# Reading a minibinder interface on a SnoaL-like protein

A phenylalanine on one of the target's helices was the landmark of this site, with nonpolar neighbors close by and polar and charged residues around them. The target was a bacterial SnoaL-like domain-containing protein, and the binder was a 73-residue minibinder. All structures and binding effects described here were computed, and none was tested by experiment.

Target sequence: MSTPYDIVKEHYAASARQDFAGMFANVSDTVEWTEMAGFPCAGTWIGPQAVIDNVFKVLGSTWDNYRFDLEQLVDGGDVVVGIGTYSGSYRATGKPMQARVAHVWRIASGKVVKFEQFTDTLLVANVMR

Starting binder sequence: QIKIKNLSPEARQFFNMLLYLARRARKDGDSKYSKSVYSLLKDLREYLSEDDAFALLAAQGFDISREEFKKNQ

In silico complex, binder last:
Amino acid sequence: MSTPYDIVKEHYAASARQDFAGMFANVSDTVEWTEMAGFPCAGTWIGPQAVIDNVFKVLGSTWDNYRFDLEQLVDGGDVVVGIGTYSGSYRATGKPMQARVAHVWRIASGKVVKFEQFTDTLLVANVMR
Amino acid sequence: QIKIKNLSPEARQFFNMLLYLARRARKDGDSKYSKSVYSLLKDLREYLSEDDAFALLAAQGFDISREEFKKNQ
């Protein structure tokens, strides 16, 4: 039985491989996935399709070399926190961005049911103009 | 023959998103692919010819209609 910590660890490993099947293997079909207010993809997106449509596709379409580098994974039991850094260049401006980020994951019954992103939206917005 | 491993990082990212959604639709028994699948195909055209994109999909076992794709552009 995978722990919540192991579930999130595998999500990040799959993400580094661009393995979308692995990224969502243990994510609830009704996950509430929140990108922080002020971020380009801001909103609460329900389910893997909405997350791909409104977060991953958008980032891939508007940024060059957009990536998250995991630096620390904190085991809070049913709540797991991934701490790391976003980087990329905004296509419309060519400006590079680097912003620290925390991801808060909530696991219930072996599935991710909630995700929340927190980052420095000023740093991100500043390179978009 | 074009293969996934030979795609640029950008093309590979979009193709992997597309492939996930197409496989999910198949698992769910859906006879039509979502607008998301066709939108990802459109984005993929930034990096690949239409012929190469459809050849890759066929190689992965997906027979996505070119006519349906044109209707969803």

At the start, the binder's first helix laid Met17, Tyr20 and Leu21 across a patch that included the target's Phe20 and Ile52. Its second helix met the target's Asp53 and Lys57 mainly through polar side chains. Every substitution below was in the binder, and each mutant was built on and compared with the current lead, initially the starting design.

## 1. Y20K+L21E

Y20K+L21E was predicted to weaken binding greatly. In the binder's first helix, Tyr20 had rested against the target's Phe20, Ala21, Phe24, Pro48 and Ile52, while Leu21 had touched the target's Gln49 and Ile52. The mutant could not be placed reliably on the target. Charged groups are costly to remove from water, so lysine and glutamate were probably poor partners for this largely nonpolar patch.

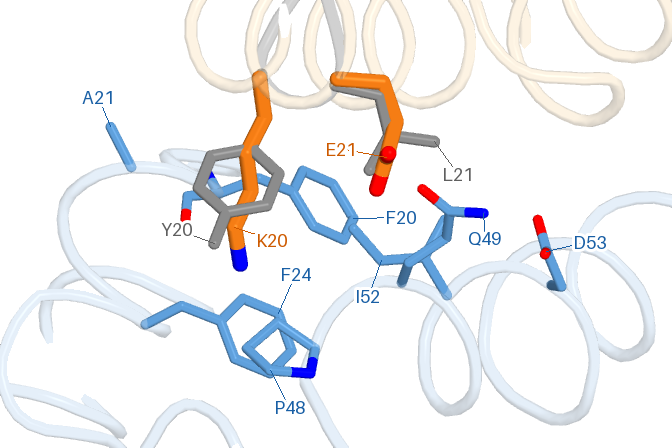
Y20K+L21E is overlaid on the earlier pose near the target's Phe20, Phe24 and Ile52, with old side chains in gray, new ones in orange and target residues in blue. In every panel, a dashed line is a polar contact in that particular model; a bond that most other predictions lack is treated as absent in the text.

## 2. F14V+M17Y

With F14V+M17Y, predicted affinity was far lower. The binder's Phe14 had covered the target's Gly60 and Ser61, and its Met17 had nestled among the target's Phe20, Ile52, Phe56 and Lys57. No dependable pose emerged. Valine may have been too short to cover the same surface, and tyrosine too rigid to follow methionine's path, but the pair could not separate these explanations.

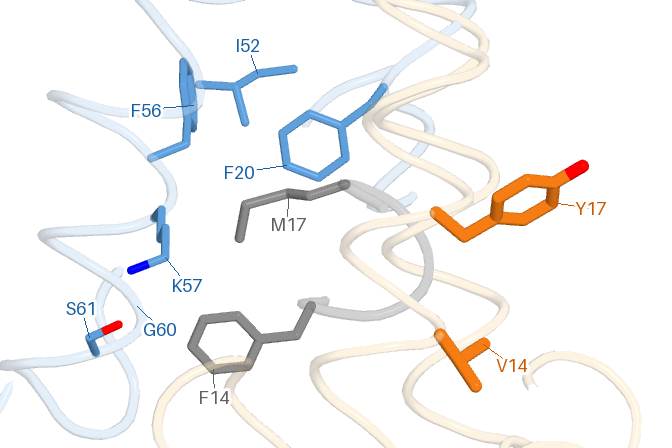
F14V+M17Y is superimposed on the earlier pose, with the target's Phe20, Phe56, Gly60 and Ser61.

## 3. V37I

The V37I mutant was expected to be a much weaker binder. Val37, in the binder's second helix, had made no consistent contact with the target, yet adding one methylene group left the bound arrangement uncertain. The contacts did not explain this result.

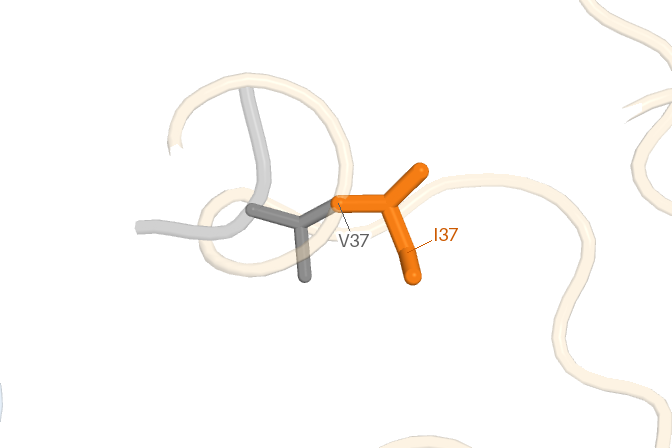
V37I is overlaid on the earlier pose, with no target residue near enough to draw.

## 4. E10Q+Q13N

Predicted binding was improved by E10Q+Q13N. Both positions lay in the binder's first helix. Before and after, residue 10 only grazed the target's Asn65, and residue 13 brushed the target's Gln18, Phe20 and Gly60. Elsewhere, the binder's Tyr47 lost its hydrogen bond to the target's Arg91. Removing a charge or shortening an amide may have suited this rim, although no new contact accounted for the gain. The mutant became the current lead.

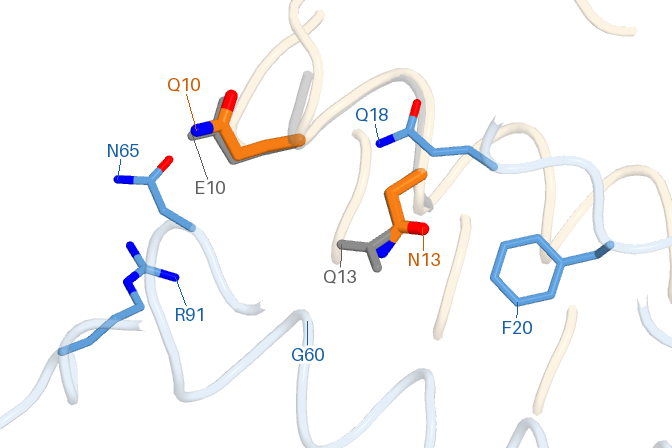
E10Q+Q13N is shown with the target's Gln18, Phe20, Gly60 and Asn65.

## 5. D43W

D43W was predicted to be strongly deleterious. Asp43, in the binder's second helix, had formed a salt bridge with the target's Lys57, whereas tryptophan leaned on the target's Ser61. This single substitution suggested that a bulky neutral ring was a poor replacement for an acidic group beside the lysine.

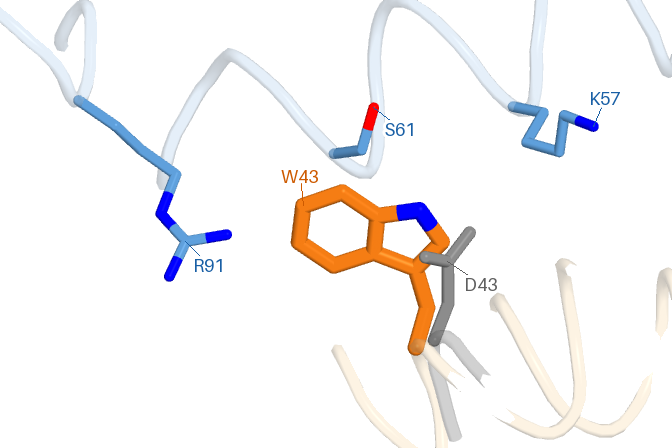
D43W is shown beside the target's Lys57, Ser61 and Arg91.

## 6. N16Q+D43G

For N16Q+D43G, predicted binding was sharply reduced. Asn16, in the binder's first helix, had hydrogen-bonded to the backbone of the target's Gln18 and lain against the target's Phe20. The mutant had no well-defined pose. Glutamine's extra length may have misplaced the amide, while glycine removed the acid that had paired with the target's Lys57 and could also have loosened the second helix.

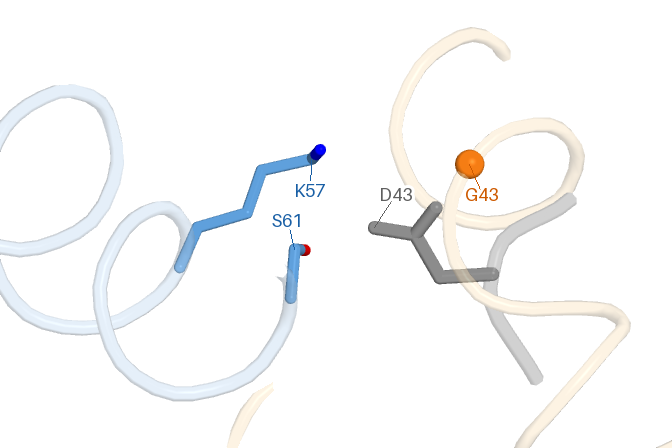
D43G is superimposed on the earlier pose near the target's Lys57 and Ser61.

## 7. F14N+Y20W

F14N+Y20W gave a much lower predicted affinity. The binder's Trp20 reached the same target residues as tyrosine had, but its Asn14 no longer held onto the target's Gly60 and Ser61. The binder's Met17 also lost touch with the target's Ile52, and the salt bridge from binder Asp43 to target Lys57 disappeared. Either the missing phenyl ring or the larger indole could have shifted the fit.

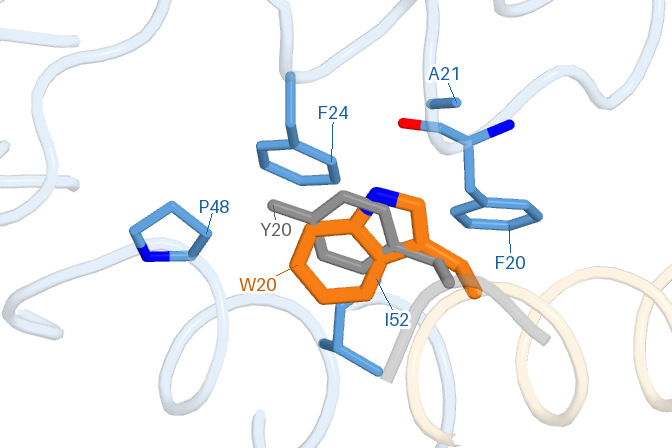
Y20W is shown among the target's Phe20, Ala21, Phe24, Pro48 and Ile52.

## 8. D52E

D52E was predicted to be essentially neutral. Position 52 lay in the binder's third helix, and neither acid engaged the target consistently. Lengthening the side chain while keeping its charge seemed to matter little, and the current lead was retained.

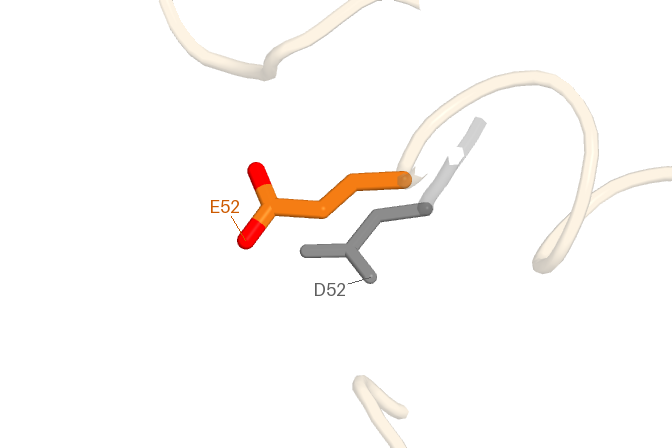
D52E is shown with no target residue close enough to appear.

## 9. D52Q

D52Q was predicted to strengthen binding. Like aspartate, glutamine made no lasting target contact, but the interface changed elsewhere. The binder's Gln10 gained a hydrogen bond to the backbone of the target's Gly60, and its Asn13 settled against the target's Gln18. Less favorably, the binder's Asp28 approached the like-charged Asp29 of the target.

Since the similarly sized glutamate had made little difference, losing the negative charge may have helped indirectly. This mutant became the current lead.

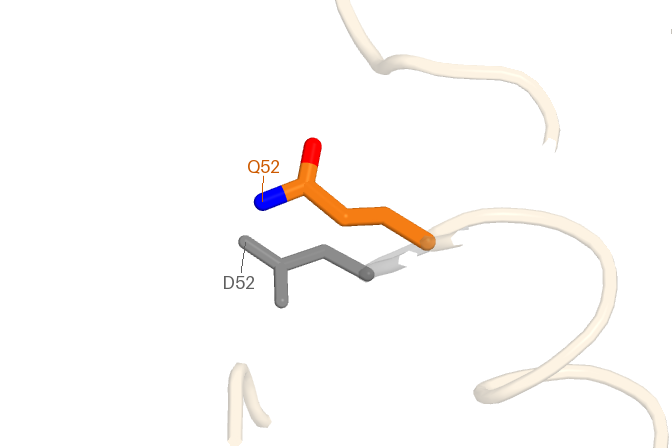
D52Q is shown with no target residue within drawing range.

## 10. F14L+S36G

Predicted affinity was lower for F14L+S36G. The binder's Leu14 only skimmed the target's Gly60 and Ser61. In the binder's second helix, Ser36 had hydrogen-bonded to the target's Gln49 and Asp53, which glycine, lacking a hydroxyl, did not do. The bond from binder Gln10 to target Gly60 was also lost. New hydrogen bonds from the binder's Ser34 and Asp43, to the target's Gln49 and Ser61 respectively, apparently did not compensate.

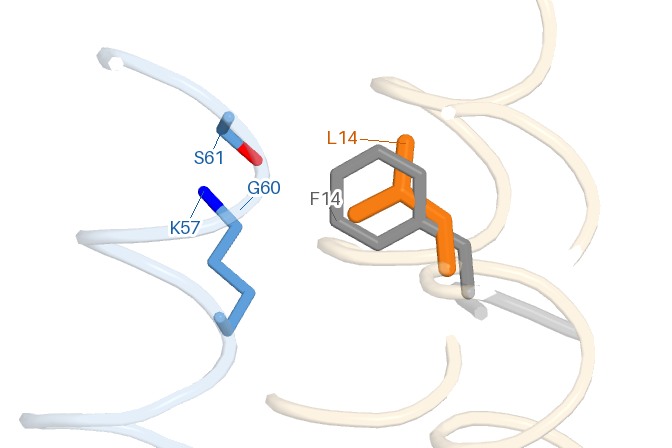
F14L is shown beside the target's Lys57, Gly60 and Ser61.

## 11. F14Y+S36E

F14Y+S36E was expected to make a far weaker binder. The binder's Tyr14 still touched the target's Ser61 but no longer covered the neighboring Gly60. Its Glu36 kept a hydrogen bond to the target's Gln49, but placed a carboxylate against the target's Asp53, where serine had offered a hydrogen bond. Repulsion was a plausible cause, though tyrosine's added hydroxyl could have contributed.

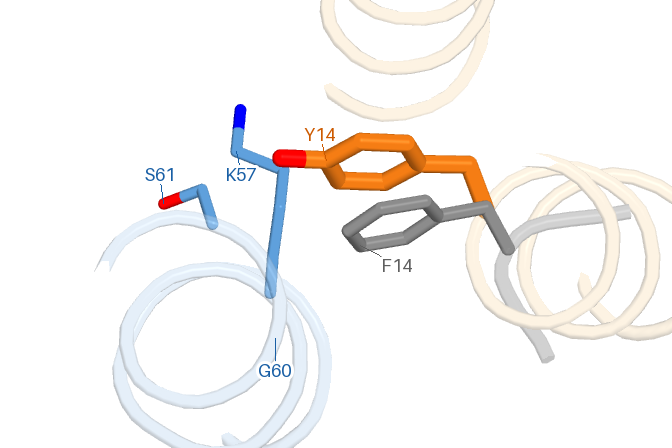
F14Y is shown with the target's Lys57, Gly60 and Ser61.

## 12. F14R+R24Q

Under F14R+R24Q, predicted binding was greatly reduced. The binder's Arg14 hydrogen-bonded to the backbone of the target's Gly60, but brought positive charge near the target's Arg91. Its Gln10 switched from that Gly60 to the target's Asn65. Farther along the first helix, the binder's Arg24 had formed a salt bridge with the target's Asp29, and glutamine found no regular partner. Both changes in charge therefore looked unfavorable.

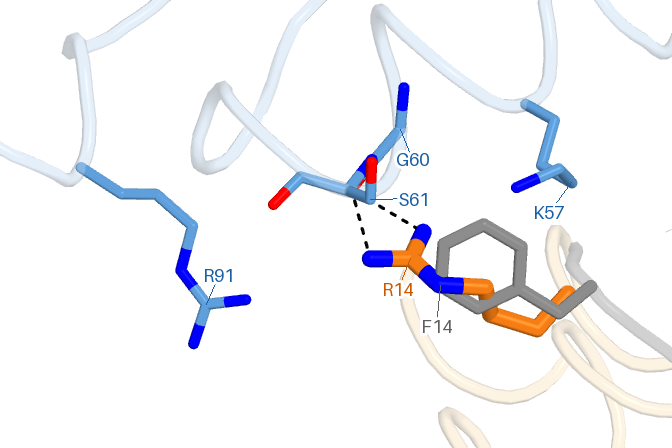
F14R is shown near the target's Gly60, Ser61 and Arg91.

## 13. Y20F+L40I

The pair Y20F+L40I was predicted to be deleterious. At binder position 20, phenylalanine kept most of tyrosine's contacts but lost the target's Pro48. In the binder's second helix, Ile40 lay against the target's Lys57 as leucine had. The binder's Gln10 and Lys32 also lost their contacts with the target's Gly60 and Gln49, respectively. Tyrosine's extra reach may have mattered, or isoleucine's branching near the backbone may have disturbed the helix.

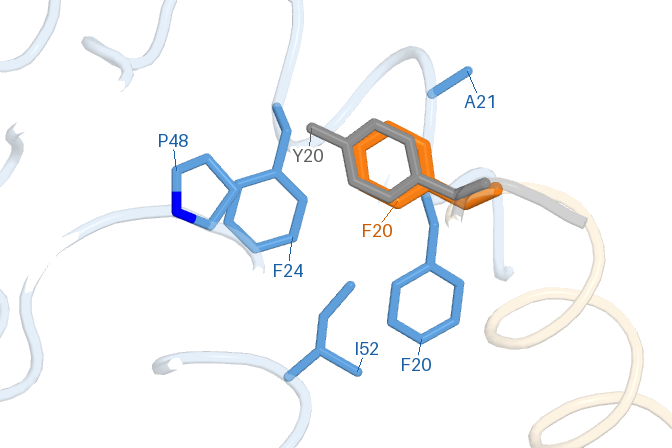
Y20F is shown with the target's Phe20, Phe24, Pro48 and Ile52.

## 14. Q10T+M17W

Q10T+M17W was predicted to weaken binding severely, and its placement on the target was unreliable. Threonine was probably too short to reproduce the hydrogen bond from binder Gln10 to the backbone of target Gly60. Tryptophan, like tyrosine earlier, may have been too bulky for the space that the binder's Met17 had filled beside the target's Phe20 and Phe56.

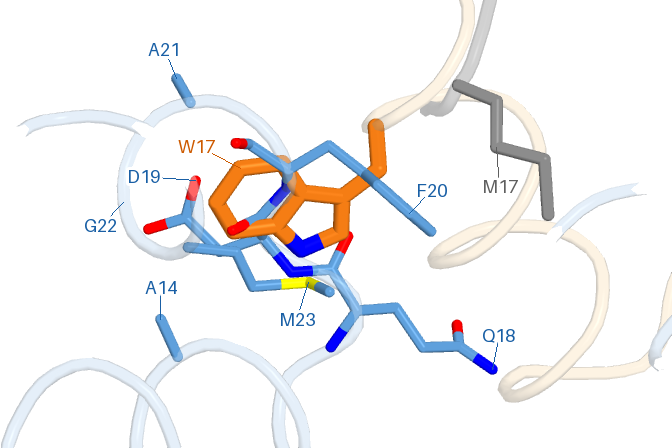
M17W is overlaid on the earlier pose near the target's Gln18, Phe20 and Met23.

## 15. P9L+R24S

P9L+R24S left predicted affinity far lower. The backbone of the binder's Pro9 had hydrogen-bonded to the target's Gln18, and its Arg24 had paired with the target's Asp29. No trustworthy pose remained. Leucine could in principle have made the same backbone bond, but lacked proline's rigidity near the start of the helix. Serine, like glutamine earlier, could not supply a salt bridge.

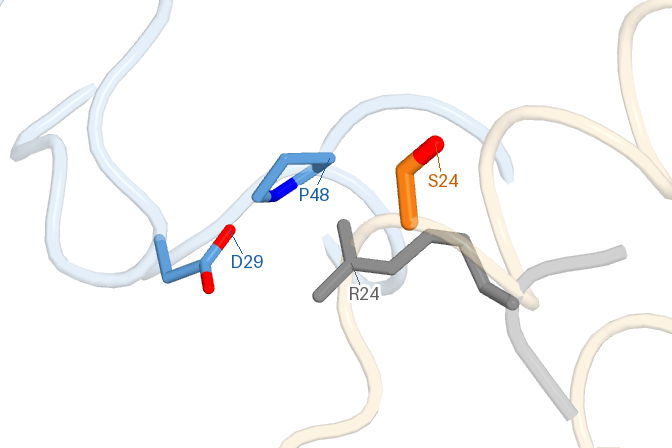
R24S is superimposed on the earlier pose near the target's Asp29 and Pro48.

## 16. V37I+D43E

The V37I+D43E mutant was expected to be a stronger binder. Its Ile37 had no persistent target contact, and its Glu43 lay against the target's Lys57 without the salt bridge that aspartate had made. The binder's Lys32 exchanged packing against the target's Gln49 for a hydrogen bond from its own backbone. Binder Asp28 was no longer close to target Asp29, which may have eased repulsion, while the intermittent bond from binder Tyr47 to target Arg91 was lost again.

V37I alone had been predicted to be very harmful in the starting design, so its effect may have depended on the surrounding sequence. D43E was never tried alone, and neither substitution could be credited separately. The mutant became the current lead.

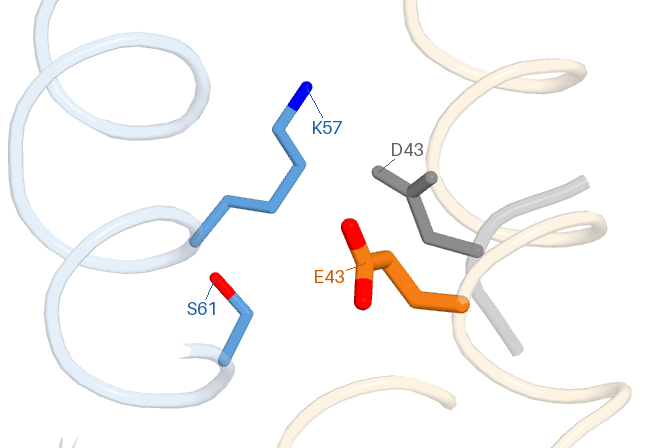
D43E is shown beside the target's Lys57 and Ser61.

## The resulting design and what the target favored

The best design overall carried E10Q+Q13N+V37I+D43E+D52Q. Its predicted affinity was far higher than that of the starting design, and its interface was modeled with confidence.

Final binder sequence: QIKIKNLSPQARNFFNMLLYLARRARKDGDSKYSKSIYSLLKELREYLSEDQAFALLAAQGFDISREEFKKNQ

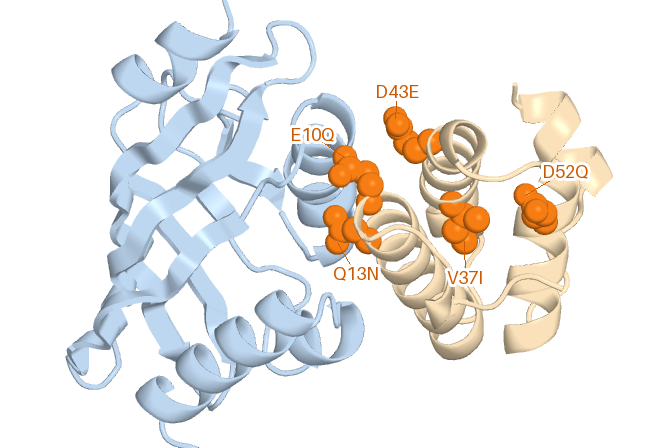
The whole final complex is shown with the target in pale blue, the binder in pale orange and side chains that differ from the start as orange spheres.

The predictions favored keeping the nonpolar center of the binder's first helix, although the evidence came from paired substitutions. That meant flexible methionine at 17 beside the target's Phe20 and Phe56, tyrosine at 20 reaching from the target's Phe20 to Pro48, and leucine at 21 against the target's Ile52. Phenylalanine at binder position 14 suited the target's Gly60 and Ser61, probably because a flat ring can lie close to a surface with so little side chain.

Around that center, the models favored well-matched polar groups on the binder: Arg12 and Asn16 for the target's Gln18, Arg24 for its Asp29, and a small hydroxyl at 36 for its Gln49 and Asp53. The binder's Ser39, Leu40 and an acid at 43 surrounded the target's Lys57, and binder Glu46 paired with target Arg91. Neutral amides were preferred at binder positions 10, 13 and 52, the last without any consistent target contact.

The predictions argued against charges at binder positions 20 and 21, large rings at 17 or 43, replacing the binder's Phe14 or Arg24, and placing like charges beside the target's Asp53 or Arg91.